Substitutions in a nanobody designed against a cyclophilin TM1367-like domain-containing protein

Target, a cyclophilin TM1367-like domain-containing protein: MGKSIRIVSKGVVVEGRLNDSKTASEIEKLIPLVGRARTWGDEIYFPIPLDREIENGKETVEKGDIGYWPPGRALCLFFGPTPISAPGEIRPAGPVSVVGEMSGDLSALKNVKDGDEVKVEFAD

Starting nanobody (numbered sequentially, like the target): QVQLVEYGGGSVQAGGYLRLSCVASGSTSTIILTGWYRQAPGKERELVASIWSSGTKVYADSVKGRFTISRDNAKNTVYLQMNSLKPEDTAVYYCAALTFGDRLIMYWGQGTQVTVSS

A model of the two together, with the target as the first chain:
Amino acid sequence: MGKSIRIVSKGVVVEGRLNDSKTASEIEKLIPLVGRARTWGDEIYFPIPLDREIENGKETVEKGDIGYWPPGRALCLFFGPTPISAPGEIRPAGPVSVVGEMSGDLSALKNVKDGDEVKVEFAD
Amino acid sequence: QVQLVEYGGGSVQAGGYLRLSCVASGSTSTIILTGWYRQAPGKERELVASIWSSGTKVYADSVKGRFTISRDNAKNTVYLQMNSLKPEDTAVYYCAALTFGDRLIMYWGQGTQVTVSS
């Protein structure tokens, strides 16, 4: 059971939790994270200061998954289909290490625009 | 920049076949996948099939077993072989490429009409 986190961008607040993966443990050490949102369908991603290889790579993910995508050194927030998803799936741009999950009203993430500041911080 | 041109659309009777081609030019080394999408009148654009640079292929359930995606790297060309065509396959078919330099960018072709009559 990993640490509880909060994802914040301009009045959007989403609760989440890191899992027990090695990649998630490294991300925990980097919190608080601050970046600029890059949108891609119903995914937000942004670079983080982590350089790790894929861990238990997933070619498809579930709504609410938090992933790490090594080619972009990016934290990825999945809240619906990406532009390359087939019907009924959520498909990242390449295999991701799933590092946690978000909960609550994920539709609020649709309000986050390209270039908006995104913070990831610990939640009490 | 990547440019994509589709070829091979046309009209065919149900049960027939067509082969679409997508020729890529420009910064083709940045392509991480190429896919075929379709849009019927009044409907949203939907994924049909995609092929990754690694060779991995993905198909929509509605076309599995009937359509085959393939690639000829020497010609920078991706193909969609469409067999056992149904009237429901009638749509404009678009080639798309996903690239990554420092951001994910999708490029689209102009589209080619496929019409399947009963």

All structures and binding effects here are computed, and none has been measured.

The first trial is p.Leu104Ile, in the binder's CDR3. Leu104 rests against the target's Trp40, Tyr45, Trp69 and Ala93, and makes a backbone hydrogen bond to Tyr45. With isoleucine installed, the nanobody is predicted to be an inferior binder, so the starting design remains the parent sequence, the best so far and the one on which the next trial is built. Ile104 keeps the same partners and the hydrogen bond, and the binder's Phe100 even picks up target Pro71, so the contacts do not explain the loss. Isoleucine branches closer to the backbone than leucine, and that shape may sit less comfortably among the aromatic rings.

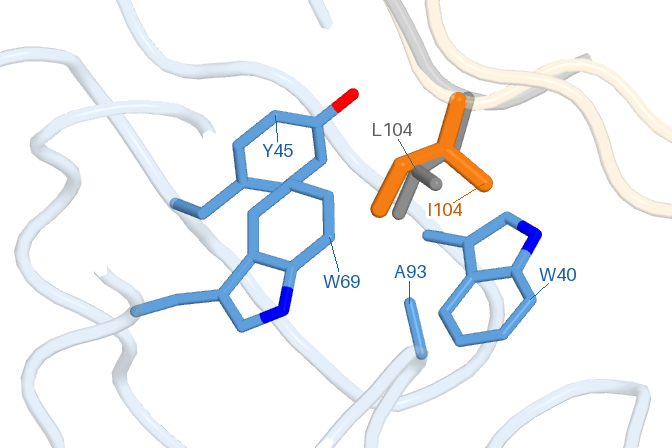
The p.Leu104Ile site with target Trp40, Tyr45, Trp69 and Ala93, showing the old side chain in gray, the new one in orange and target residues in blue. Here and below, any dashes link polar atoms that lie close in one sampled model; a bond that most other predictions lack is treated as absent in the text.

Next is p.Ser53Lys in CDR2, where the serine has no consistent contact with the target. Assuming the binder acquires this lysine, the complex is predicted to be more stable, and Lys53 joins the parent sequence. The lysine has no consistent target contact either. An effect on loop conformation or overall charge is possible, but the interface offers no direct explanation.

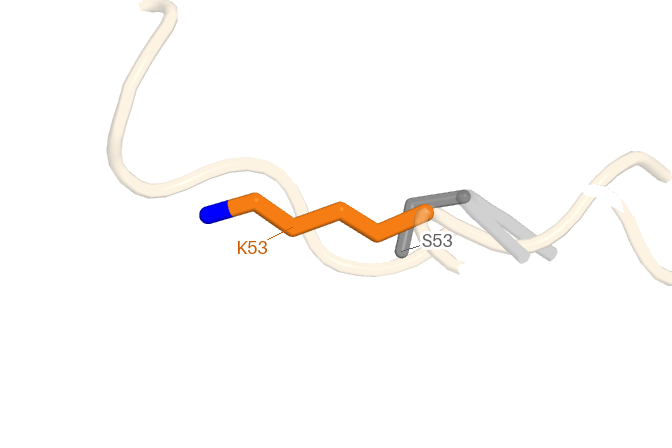
The p.Ser53Lys site, with no target residue near enough to be drawn.

With p.Leu104Thr we return to the leucine lying against target Trp40, Tyr45, Trp69 and Ala93. The model output is severely impaired binding, and the substitution is dropped. No reliable bound arrangement emerges, so there are no new contacts to read. Threonine is shorter, branches early and carries a hydroxyl, all of which plausibly suit this largely nonpolar pocket poorly.

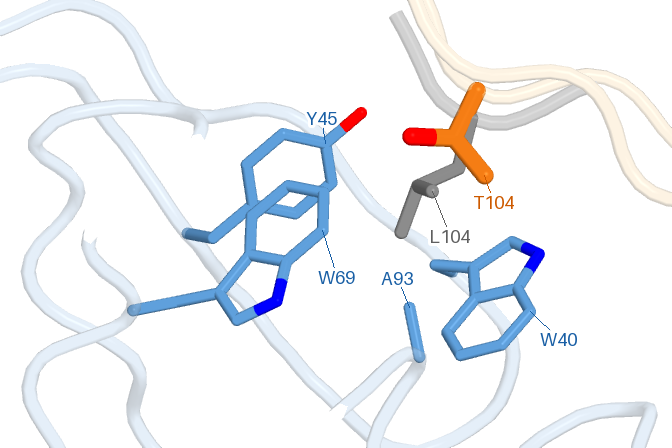
The p.Leu104Thr variant overlaid on the parent's pose, with target Trp40, Tyr45, Trp69 and Ala93.

The trial p.Leu104Val replaces the same pocket leucine with a residue shaped like threonine but entirely nonpolar. In the prediction, it strongly disfavors binding, and leucine stays. Val104 still meets target Trp40, Trp69 and Ala93 and keeps the backbone hydrogen bond, but it no longer packs against Tyr45. Being hydrophobic is apparently not enough here, and leucine's particular shape seems to matter.

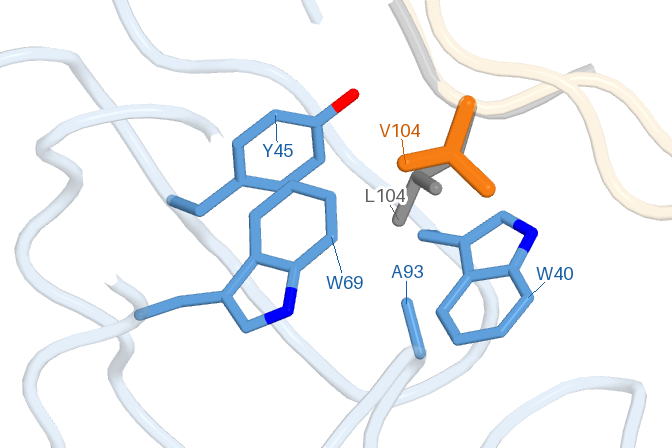
The p.Leu104Val site with target Trp40, Tyr45, Trp69 and Ala93.

Two CDR3 residues change together in p.Leu98Asp/p.Arg103His. Leu98 nestles against target Trp40, Ile84 and Ala93. Arg103 forms a salt bridge with target Asp114 and lies along Arg38, despite their shared positive charge. This binder is expected to bind far less avidly than the parent sequence, and neither substitution is kept. The model cannot place it on the target with confidence. Aspartate would bring a charge into a greasy patch, while the shorter, mostly neutral histidine would probably give up the salt bridge. Either could hurt, and this trial cannot separate them.

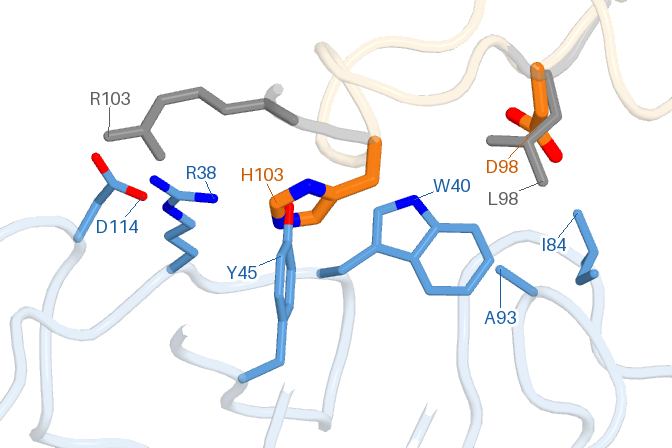
The p.Leu98Asp/p.Arg103His variant overlaid on the parent's pose, with target Arg38, Trp40, Tyr45, Ile84, Ala93 and Asp114.

In p.Leu104Ser, the leucine touching target Trp40, Tyr45, Trp69 and Ala93 gives way to a small polar residue. With serine installed, the nanobody is predicted to be a far inferior binder, so the parent sequence is unchanged. Again there is no dependable model of the complex. Serine likely offers the rings little surface, and its hydroxyl would be costly to shield from water without a hydrogen-bonding partner.

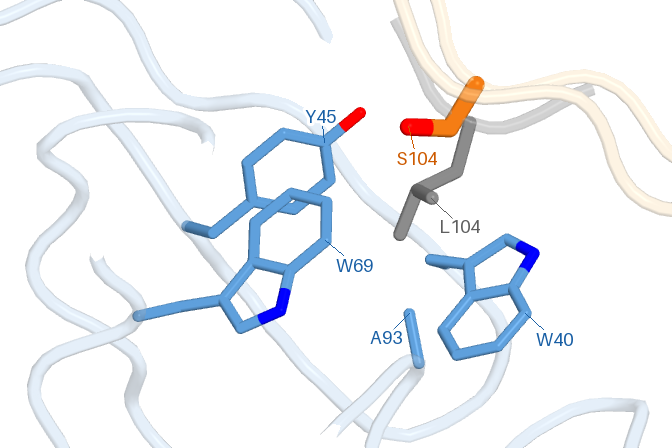
The p.Leu104Ser variant overlaid on the parent's pose, with target Trp40, Tyr45, Trp69 and Ala93.

The trial p.Leu98Lys changes only the leucine that meets target Trp40, Ile84 and Ala93. Assuming the binder acquires this lysine, the modelled complex is much less stable, and the substitution is discarded. The binder finds no well-defined position on the target. Lysine has a long hydrocarbon stem, but it is unbranched and ends in a charge that these nonpolar neighbors are probably unable to accommodate.

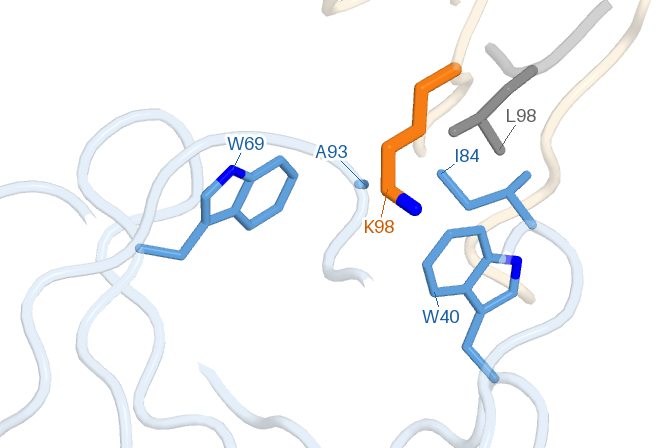
The p.Leu98Lys site with target Trp40, Trp69, Ile84 and Ala93.

With p.Leu98Gly, the side chain lying against target Trp40, Ile84 and Ala93 is removed altogether. The model output is greatly impaired binding, and Leu98 is retained. Gly98 makes no lasting contact with the target. Since no charge is introduced, the result suggests that leucine's packing is valuable in itself, although glycine may also loosen the loop.

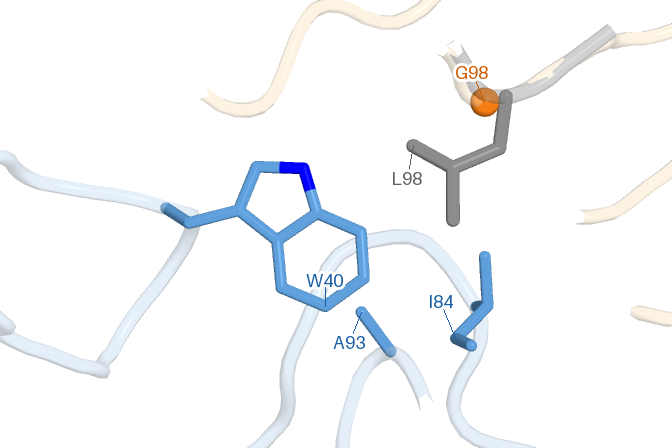
The p.Leu98Gly site with target Trp40, Ile84 and Ala93.

Over in CDR1, p.Thr34Val alters a residue that does not regularly touch the target. This substitution is predicted to favor binding strongly, and Val34 joins Lys53 in the parent sequence. The valine also stays clear of the target, though the binder's Phe100 gains a contact with target Pro71. That contact also appeared with p.Leu104Ile, which fared worse, so it is an incomplete explanation at best. Swapping a hydroxyl for a methyl may improve the nanobody's internal packing and steady its binding loops.

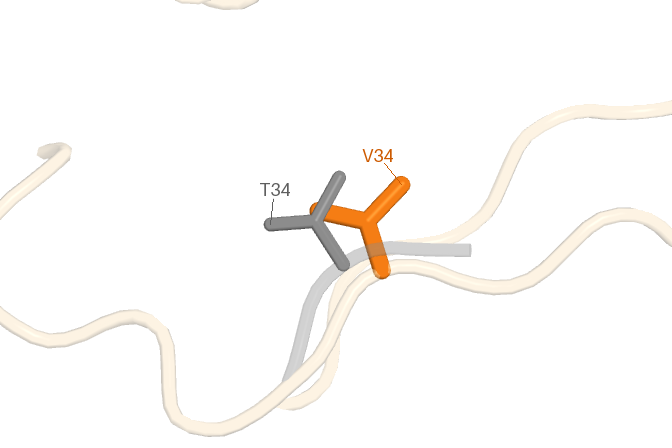
The p.Thr34Val site, with no target residue within drawing range.

The trial p.Leu98Ile puts an isomer in place of the leucine contacting target Trp40, Ile84 and Ala93. The binder should, by prediction, bind far less avidly than the parent sequence, and the substitution is not adopted. Ile98 keeps Trp40 and Ile84 but loses Ala93. Elsewhere, binder Leu33 comes away from target Ile84, binder Leu47 leaves Ser85, and binder Tyr37 loses its hydrogen bond to the Pro83 backbone. A different branch point seems enough to disturb how the nanobody sits against this whole target loop.

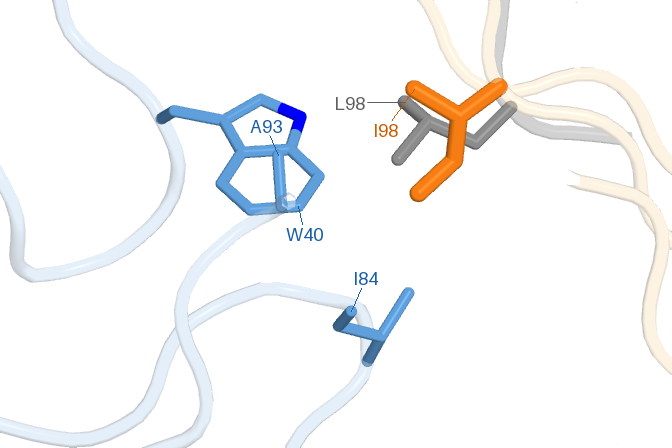
The p.Leu98Ile site with target Trp40, Ile84 and Ala93.

Both substitutions in p.Trp52Arg/p.Thr56Lys fall in CDR2. In the parent sequence, Trp52 covers target Ile84, Arg91, Ala93 and Gly94, while Thr56 has no regular partner. With the pair installed, the nanobody is predicted to be a superior binder, and both are carried forward. Arg52 hydrogen-bonds to the backbone of target Pro92 and Ala93, although it sits near the like charge of Arg91. Lys56 lies against target Glu59, and binder Met106 gains packing against Pro83. Arginine is well suited to donating hydrogen bonds to loop carbonyls, and lysine complements an acidic neighbor, but the gain can only be assigned to the pair.

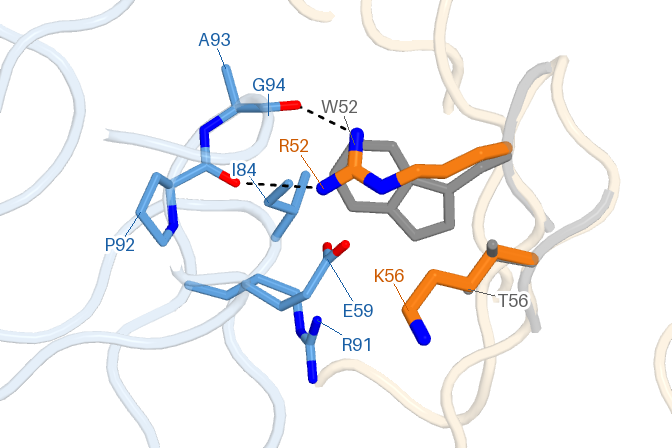
The p.Trp52Arg/p.Thr56Lys sites with target Glu59, Ile84, Arg91, Pro92, Ala93 and Gly94.

The trial p.Leu104Ala trims the leucine among target Trp40, Tyr45, Trp69 and Ala93 down to a methyl group. Assuming the binder acquires this alanine, the computed complex is less stable, so leucine is kept. Ala104 preserves the backbone hydrogen bond to Tyr45 but packs only against Trp40, and binder Phe100 loses target Pro71. An underfilled pocket is the likely cost. The drop is milder than with valine, threonine or serine, so size alone does not order these results, though the parent sequence has also changed since those trials.

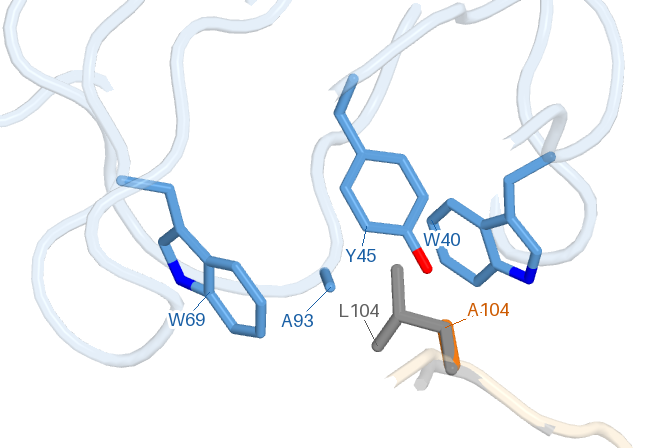
The p.Leu104Ala site with target Trp40, Tyr45, Trp69 and Ala93.

In CDR1, p.Thr28Ile replaces a threonine that makes no sustained target contact. The model output is essentially unaltered binding, and the parent sequence keeps Thr28. Isoleucine finds no partner either, so its extra hydrophobic surface presumably has nothing on the target to work with.

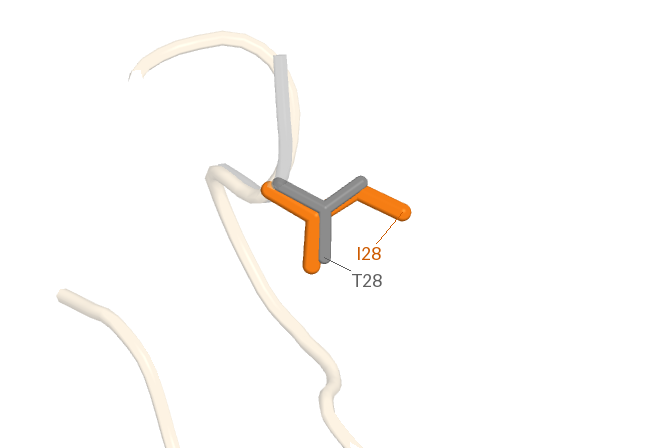
The p.Thr28Ile site, with no target residue close enough to show.

Next comes p.Asp102Val in CDR3. In the current parent sequence, Asp102 holds target Arg38 through both a backbone hydrogen bond and a salt bridge. The substitution has a roughly neutral influence on predicted binding and is not taken up. Val102 loses the salt bridge but keeps the backbone bond. The charge pair therefore seems to add little, as is common when water competes for both partners.

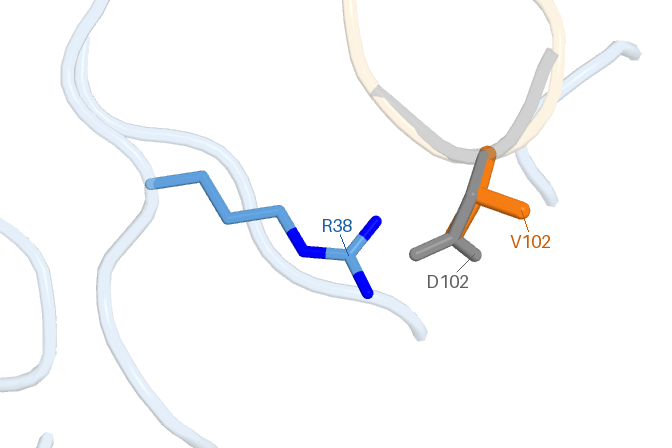
The p.Asp102Val site with target Arg38.

The trial p.Ile32Arg changes a CDR1 residue that only grazes target Ala93. This binder is expected to bind about as avidly as the parent sequence, and Ile32 stays. Arg32 brushes target Trp69 and Pro71 instead. The position appears to lie at the rim, where quite different side chains can fit without contributing much.

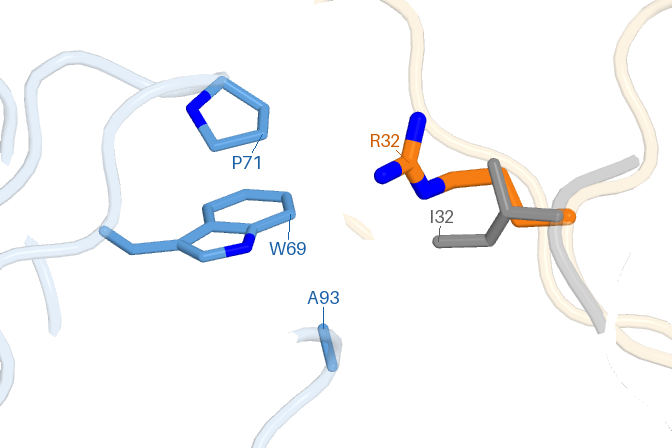
The p.Ile32Arg site with target Trp69, Pro71 and Ala93.

The trial p.Arg52Asp/p.Phe100Ser spans CDR2 and CDR3. Arg52 bonds to the backbone of target Pro92 and Ala93, close to Arg91, and Phe100 lies against target Trp69, Pro71 and Gly72. With both substitutions installed, the nanobody is predicted to be an inferior binder, and neither is retained. Asp52 has no stable contact, even with positive Arg91 in the area, and Ser100 only skims Trp69. Binder Lys56 now forms a salt bridge with target Glu59 but also approaches the like charge of Arg91. Lost hydrogen bonds, lost aromatic packing or both could account for the decline.

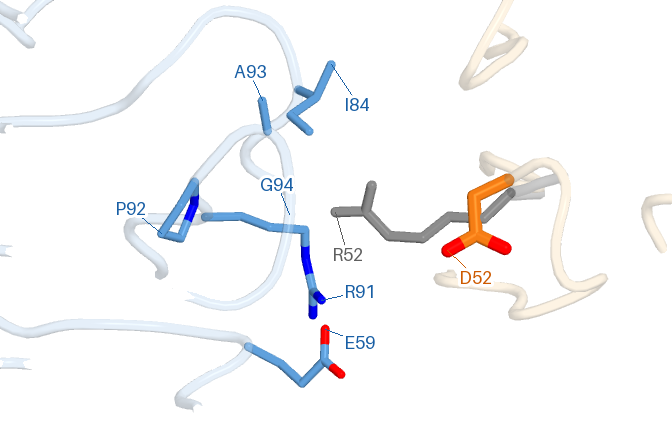
The p.Arg52Asp site with target Glu59, Ile84, Arg91, Pro92, Ala93 and Gly94.

With p.Gly101Val, a side chain is added at a CDR3 position that has no persistent target contact. Assuming the binder acquires this valine, the complex is predicted to be about as stable as before, so glycine remains. Val101 does not engage the target, and the loop apparently tolerates the added bulk and stiffness.

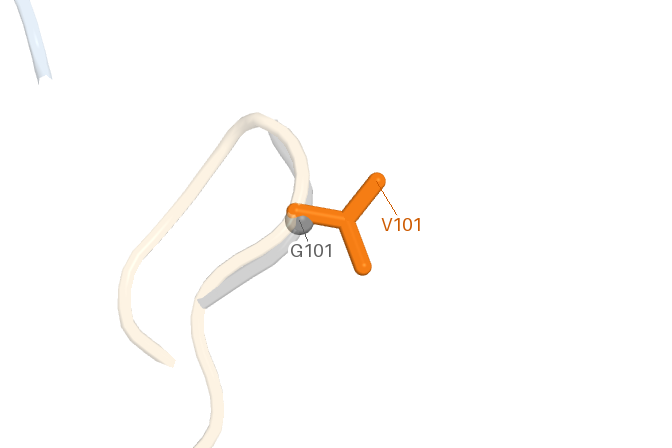
The p.Gly101Val site, with no target residue near enough to appear.

The trial p.Leu98Tyr puts an aromatic ring where leucine meets target Trp40, Ile84 and Ala93. The model output is severely impaired binding, and the parent sequence stands. Tyr98 touches Trp40 and Ile84 but not Ala93. Binder Tyr37 loses its hydrogen bond to target Pro83, and binder Leu47 parts from Ser85 and Ala86. New contacts, binder Ile32 with target Trp69 and a salt bridge from binder Arg52 to target Glu59, do not compensate. As with isoleucine, a poorly matched shape seems to shift the nanobody and pull its framework off the target loop.

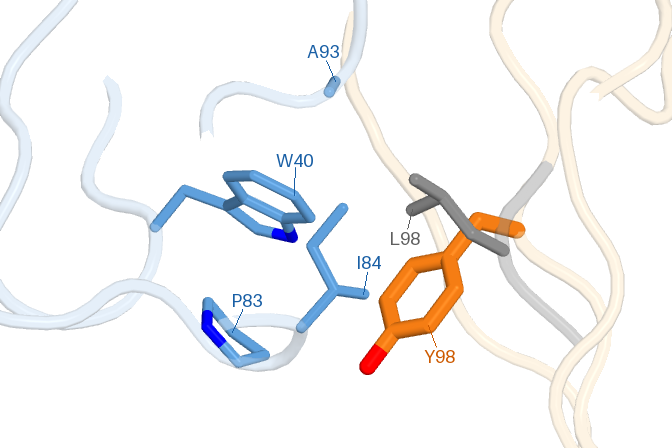
The p.Leu98Tyr site with target Trp40, Pro83, Ile84 and Ala93.

The best design overall carries p.Thr34Val/p.Trp52Arg/p.Ser53Lys/p.Thr56Lys. It is predicted to bind far better than the starting nanobody, with a confidently modelled interface.

Final sequence: QVQLVEYGGGSVQAGGYLRLSCVASGSTSTIILVGWYRQAPGKERELVASIRKSGKKVYADSVKGRFTISRDNAKNTVYLQMNSLKPEDTAVYYCAALTFGDRLIMYWGQGTQVTVSS

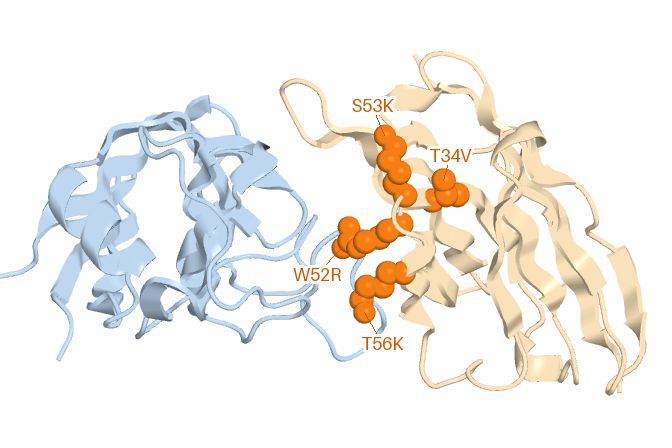
The whole final complex, with the target in pale blue, the binder in pale orange and the side chains that differ from the start as orange spheres.

What the predictions favor most against this target is leucine at binder positions 98 and 104. Leu104 fits among target Trp40, Tyr45, Trp69 and Ala93, while Leu98 spans Trp40, Ile84 and Ala93. Every replacement tried fares worse, even isoleucine, so avoid early branching, smaller side chains and polar groups at both, and charge or a bulky ring at 98.

Around these leucines, the favored model has binder Leu33, Tyr37, Glu46, Leu47 and Met106 holding the target loop from Pro83 to Pro87, and binder Val58 against Arg91, though none was varied. Aromatic Phe100 covers target Trp69, Pro71 and Gly72, and positive Arg103 pairs with target Asp114. Both were changed only alongside another substitution, so their individual worth is uncertain.

The predictions also favor Arg52 and Lys56 together, facing the target's Pro92 and Ala93 backbone and Glu59 respectively, along with Val34 and Lys53, which seem to act indirectly. Binder positions 28, 32, 101 and 102 each tolerate the substitution tried without a predicted gain, making them the likeliest places to vary while leaving the leucines alone.